Side-chain edits in a minibinder for a Campylobacterales helix-turn-helix protein

The binder covered a long, mostly helical surface on its target, a helix-turn-helix domain-containing protein from Campylobacterales. Aromatic and aliphatic side chains lay along this surface among charged ones, and the 91-residue minibinder rested against it with its first and third helices. All structures and binding effects described here were predicted by a model, and none was measured in an experiment.

Target sequence: MAKLIDMSESSLYQNFKTITSMSPIQFQKKIRLEEAKLMLLNQNIEASEVAFAVGYESPSQFSREYSRMFGMSPKAHAEFLKKEIA

Starting binder sequence: SYEEELKELYERVVKRLESQKKMYEELKKKGVPISEEDKEKIEEALKEAEEIKEEYKKVPPMSVEGMKLMRKLNELAMKIFEILEKIIRNQ

The two are predicted to dock like this:
Amino acid sequence: MAKLIDMSESSLYQNFKTITSMSPIQFQKKIRLEEAKLMLLNQNIEASEVAFAVGYESPSQFSREYSRMFGMSPKAHAEFLKKEIA
Amino acid sequence: SYEEELKELYERVVKRLESQKKMYEELKKKGVPISEEDKEKIEEALKEAEEIKEEYKKVPPMSVEGMKLMRKLNELAMKIFEILEKIIRNQ
Repeated sequence: MAKLIDMSESSLYQNFKTITSMSPIQFQKKIRLEEAKLMLLNQNIEASEVAFAVGYESPSQFSREYSRMFGMSPKAHAEFLKKEIA
Repeated sequence: SYEEELKELYERVVKRLESQKKMYEELKKKGVPISEEDKEKIEEALKEAEEIKEEYKKVPPMSVEGMKLMRKLNELAMKIFEILEKIIRNQ
């Protein structure tokens, strides 16, 4: 049976979503925010500096997206996680 | 565990890169027009991705350095994705 190739934009996005379970933009956000979480936990660094380090152009946008993903602001989450380790 | 979650995240980045590489090769095989500039961008990004994958093996997955490498790898995957989207749209 001949191999069929679906080359539509919808198929490109669907293939990505099948592999990653999310859109390209959502996947990028997840990776950026996981790096940010580790930076906040392991370094004594300001949230705005973390935002720029992981590719955000706006510290306020970073803080909103971080809070949406983790349920806490970057600062509060770093303090919470450091206490859990201590 | 969180370590397992981060390892899974990495494997998804790698899997999408391999899928995009296969799609690129299939587009070339079918004779879809691809500018020399776009070929160079995709092929250089794939080469750089291999280098980052080798570096990733050398660091703990639950490290800031490991996550930085994963972010860079994903940025390369995003670049390839955007070029592939353009090529397909122009068909």

Each trial was made on the best design so far, called the incumbent, and compared with it.

Trial 1 made the edit F81I in helix 3, where the phenylalanine lay against target L12, Y13, F16 and P24. Relative to the incumbent, the variant was predicted to bind worse. The binder adopted a different pose, with I81 against target K37 and L38. A smaller, branched side chain probably could not fill the hydrophobic site that the ring had occupied.

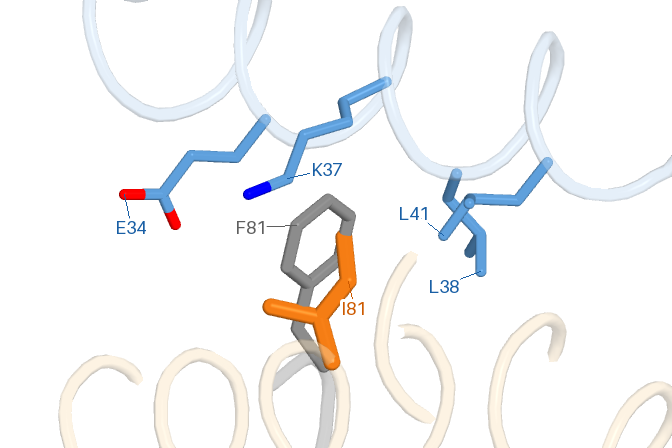
F81I near target E34, K37, L38 and L41, with the earlier binder laid onto the variant's pose, the old side chain gray, the new one orange and target residues blue. Only one of the repeated predictions is pictured each time, with dashes for its possible hydrogen bonds; the text follows the consensus of the predictions, so the two can differ.

Trial 2 made V64N in helix 3, replacing a valine that touched target L38 and M39. In the model, the edit appeared to leave the binder worse at binding the target. The variant could not be placed reliably, so its contacts were unknown. A polar amide was probably a poor partner for these nonpolar side chains.

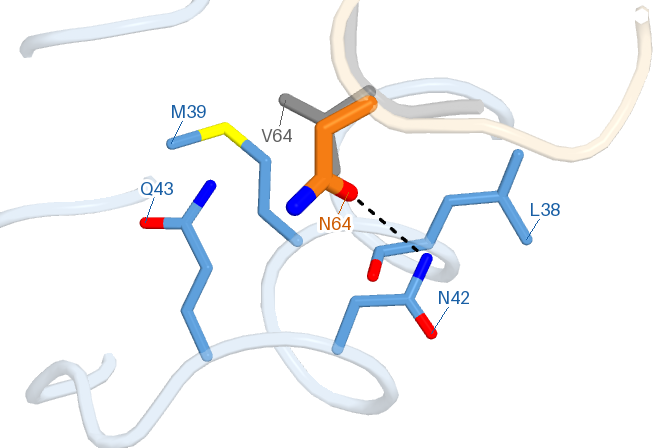
V64N with target L38, M39, N42 and Q43.

Trial 3 combined L27M in helix 1 with V64E and I88W in helix 3. Binder L27 had touched target M7, V64 had touched L38 and M39, and I88 had rested on M7, S8, E9 and L12. If tested, the variant would be expected to come out far behind the incumbent. No dependable pose emerged. A charge at 64 or a bulky ring at 88 could have been responsible, but the trial did not separate the edits.

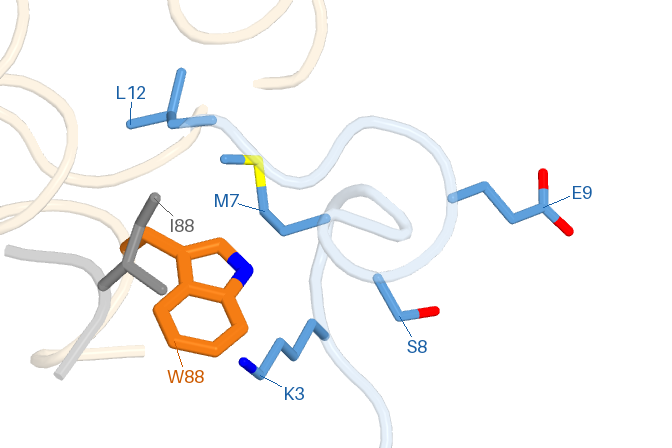
I88W with target K3, M7, S8, E9 and L12.

Trial 4 made I88F alone, at the isoleucine that met the target's loop residues M7 and S8 and helical residues E9 and L12. The edited binder was predicted to bind much less strongly. Its position on the target was uncertain, but a rigid aromatic ring may have been too bulky for this site.

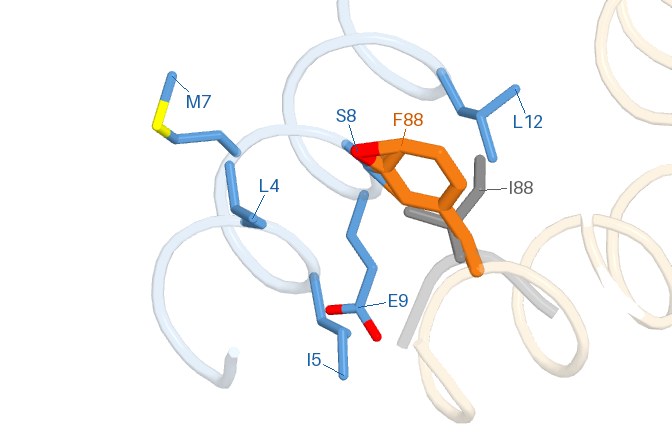
I88F with target M7, S8, E9 and L12.

Trial 5 made F81M, replacing the ring that sat among target L12, Y13, F16 and P24. Relative to the incumbent, still the starting design, predicted binding was worse. The model found no convincing placement. Since methionine is also nonpolar, the result suggested that the site needed the ring's shape as well as its hydrophobicity.

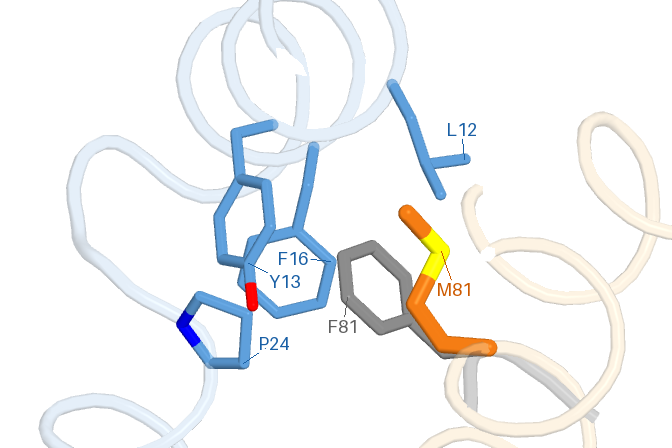
F81M with target L12, Y13, F16 and P24, the variant laid onto the earlier design's pose.

Trial 6 made L84F in helix 3, where the leucine only grazed target L12. In the model, the edit appeared to leave the binder better at binding, and the variant became the incumbent. F84 now packed against target L12, and binder L27 gained a contact with target I5. The larger side chain probably closed a gap that leucine had left open.

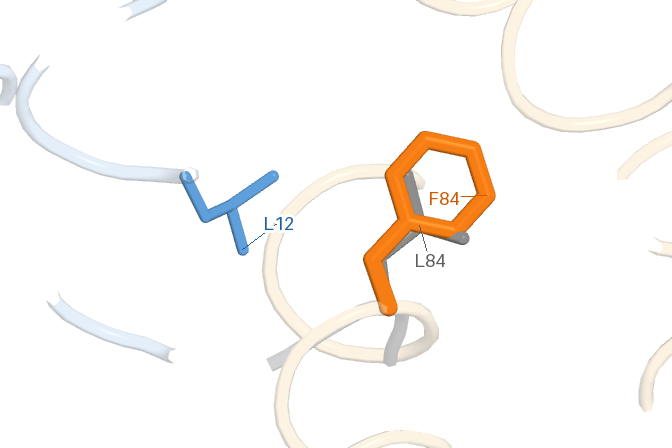
L84F with target L12.

Trial 7 combined R12E and R16L in helix 1 with V64L in helix 3. Binder R12 had touched target T20 and F27 and formed a hydrogen bond to the T20 backbone. Binder R16 had lain on target F16, and V64 on target L38 and M39. In a test, the variant would be expected to finish far ahead of the incumbent, and all three edits were carried forward.

Binder E12 still touched T20 and F27 but lacked the hydrogen bond. Binder L16 reached target F16, I19, T20 and F27, and L64 added target Q43, while binder L27 and V32 lost contact with target I5. Leucine at 16 plausibly suited this largely nonpolar patch better than a charged arginine, although the gain could not be assigned to any one edit.

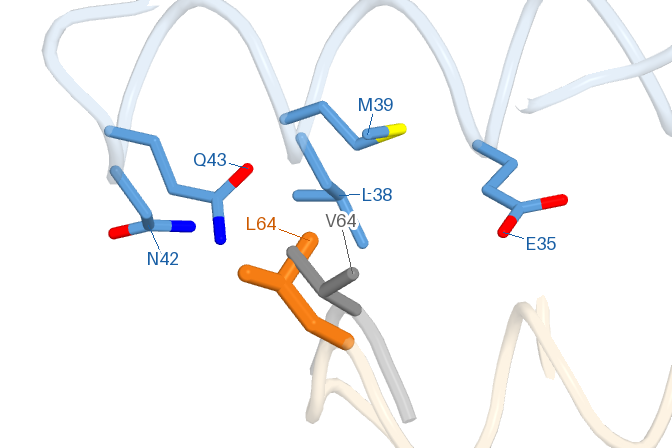
V64L with target E35, L38, M39, N42 and Q43.

Trial 8 made M78L in helix 3, where the methionine touched target P24. The edited binder was predicted to bind about as strongly as the incumbent, so M78 stayed. L78 reached target F16 and Q28 as well as P24, while binder I88 lost its contact with target E9. Either nonpolar side chain seemed adequate here, and the added contacts brought no clear benefit.

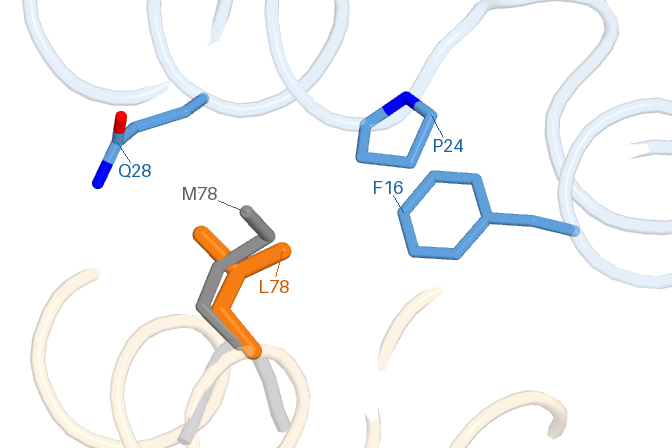
M78L with target F16, P24 and Q28.

Trial 9 made F81M on the updated incumbent, in which the ring still contacted target L12, Y13, F16 and P24. Relative to that design, the variant was predicted to bind worse. The pose changed, putting M81 against target E34, K37 and L38. As with isoleucine, this suggested that the phenylalanine helped fix where the binder sat.

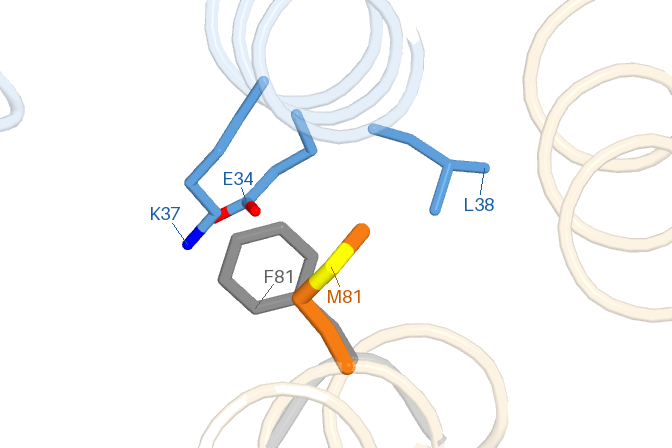
F81M with target E34, K37 and L38, the earlier binder laid onto the variant's pose.

Trial 10 made F81H, exchanging the ring that met target L12, Y13, F16 and P24 for an imidazole. In the model, this appeared to leave the binder far worse at binding. H81 kept L12 and P24 but lost Y13 and F16. A close approach of like charges, binder E85 and target E9, also disappeared, evidently without compensating. Histidine was probably too small and polar to replace phenylalanine among these aromatic neighbours.

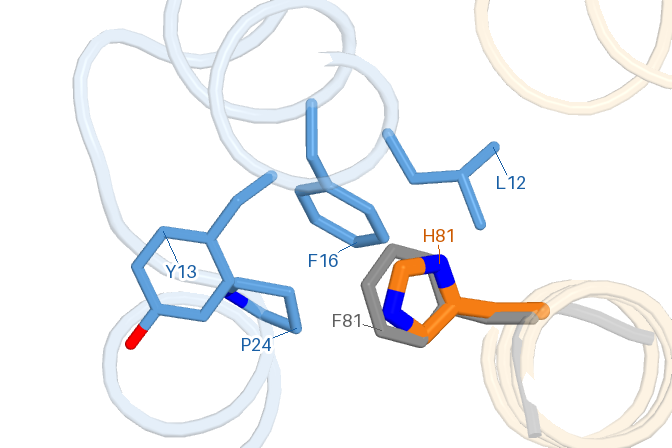
F81H with target L12, Y13, F16 and P24.

Trial 11 made I88M at the isoleucine resting on target M7, S8, E9 and L12. If tested, the variant would be expected to come out about level with the incumbent, and it was not kept. M88 touched the same residues. A flexible aliphatic chain could presumably adapt to a space that had not accommodated phenylalanine.

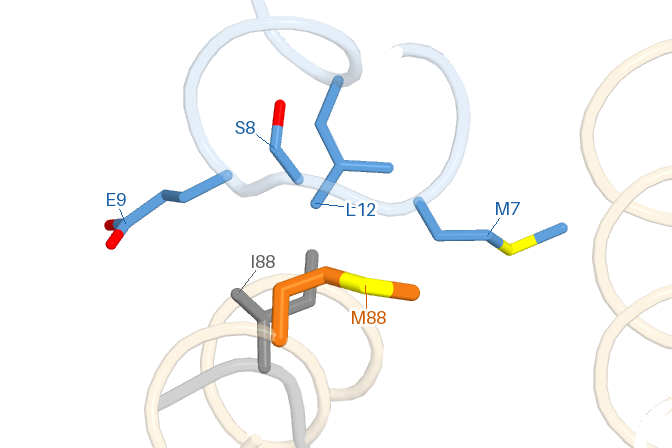
I88M with target M7, S8, E9 and L12.

Trial 12 made R71A in helix 3. The arginine had lain against target E35 and V54, with a salt bridge to E35 and a hydrogen bond to the backbone of A53. The edited binder was predicted to bind much less strongly. No reliable pose was obtained. Alanine has no charge, little reach and no side-chain hydrogen-bond donor, so it probably could replace none of those interactions.

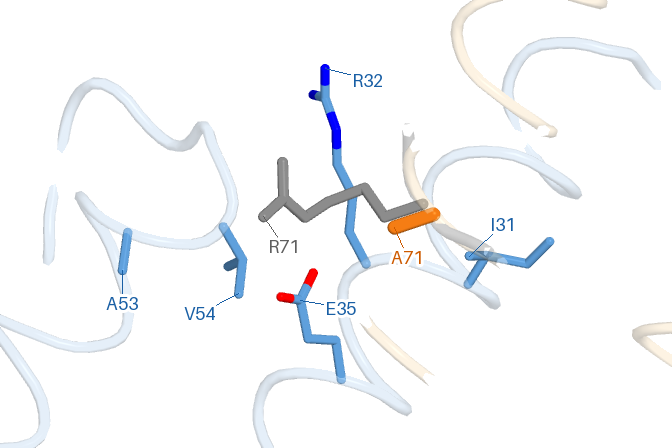
R71A with target I31, R32, E35, A53 and V54.

Trial 13 made L64V, returning to the starting residue where leucine touched target L38, M39 and Q43. Relative to the incumbent, the variant was predicted to bind better, and it was carried forward. V64 kept L38 and M39 and gave up Q43, while binder R71 gained a contact with target I31. The compact valine may have let helix 3 settle more snugly. The result also implied that the gain in trial 7 came from R12E, R16L or both.

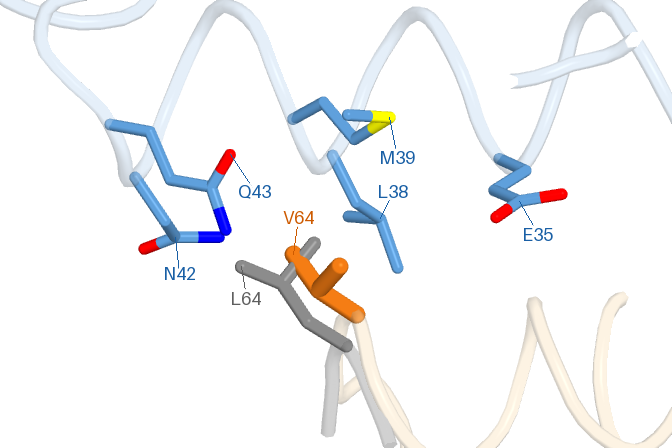
L64V with target E35, L38, M39, N42 and Q43.

Trial 14 made E12L in helix 1, where the glutamate touched target T20 and F27. In the model, the binder appeared no better or worse at binding, and E12 stayed. The leucine met the same residues, while contact with target I31 passed from binder R71 to M67. The negative charge at position 12 therefore seemed dispensable.

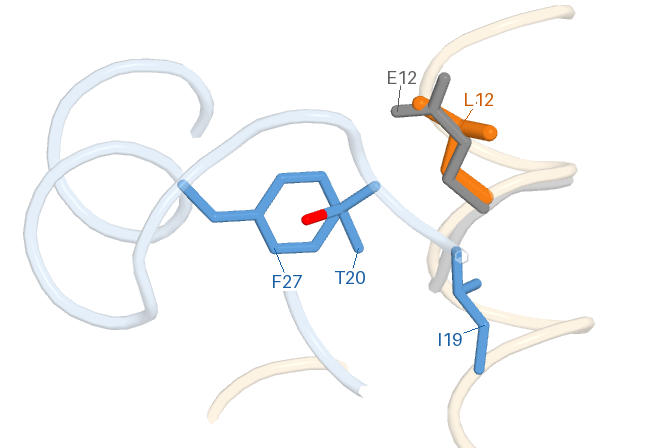
E12L with target I19, T20 and F27.

Trial 15 combined E12I and K30E in helix 1 with M62V in a loop. Binder E12 had touched target T20 and F27, whereas K30 only brushed target K3 and M62 only brushed target L38. In a test, the variant would be expected to finish roughly level with the incumbent, and none of its edits was kept. Binder I12 added target I19, E30 lightly touched target M1 and L4, and V62 remained at the edge of L38. Binder Y2 traded its packing against target E34 for L38. These positions seemed tolerant, though opposing effects could have cancelled.

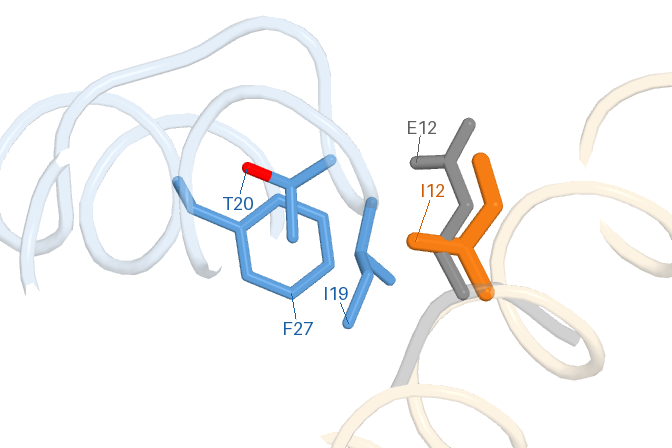
E12I with target I19, T20 and F27.

Trial 16 made R71A on an incumbent whose arginine touched target I31 in addition to E35, V54 and the A53 backbone. The edited binder was predicted to bind far less strongly and was set aside. It again had no trustworthy placement, which suggested that the dependence on arginine held with either valine or leucine at 64.

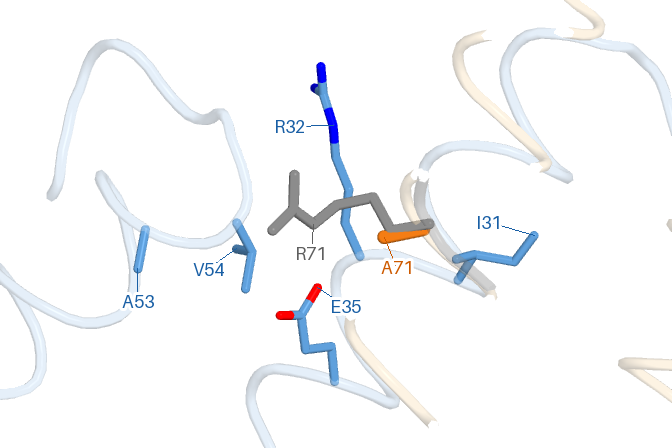
R71A with target I31, R32, E35, A53 and V54, the variant laid onto the earlier design's pose.

The best design overall came from trial 13 and differed from the start by R12E, R16L and L84F. It was predicted to bind far better than the starting design, and its interface was modelled with confidence.

Final binder sequence: SYEEELKELYEEVVKLLESQKKMYEELKKKGVPISEEDKEKIEEALKEAEEIKEEYKKVPPMSVEGMKLMRKLNELAMKIFEIFEKIIRNQ

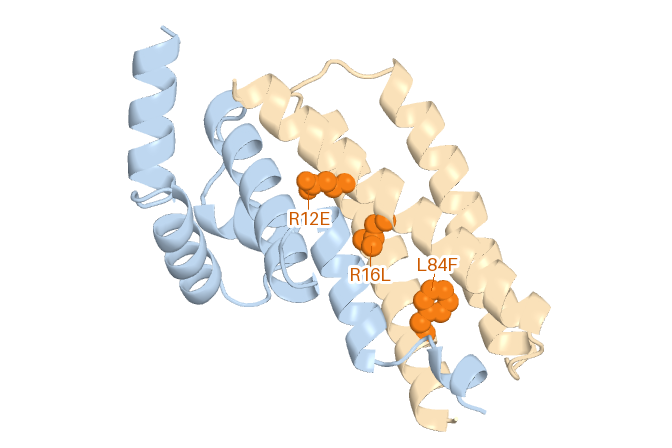
The whole final complex, with the target pale blue, the binder pale orange and the side chains that differ from the start shown as orange spheres.

The predictions favored a binder anchored by helix 3. Position 81 called for phenylalanine against target L12, Y13, F16 and P24, and position 71 for arginine reaching target E35 and the A53 backbone. A small nonpolar valine at 64 suited target L38 and M39, phenylalanine at 84 reached target L12, and either isoleucine or methionine served at 88. On helix 1, the favored design placed leucine at 16 against target F16 and I19, although its benefit was never separated from that of replacing arginine at 12. Position 12 accepted glutamate, leucine or, alongside other edits, isoleucine, and position 78 accepted methionine or leucine.

The predictions disfavored isoleucine, methionine or histidine at 81, alanine at 71, a polar or larger side chain at 64, and an aromatic ring at 88. Added bulk was favored where there appeared to be a gap to fill, as at 84, but touching more of the target did not by itself improve predicted binding.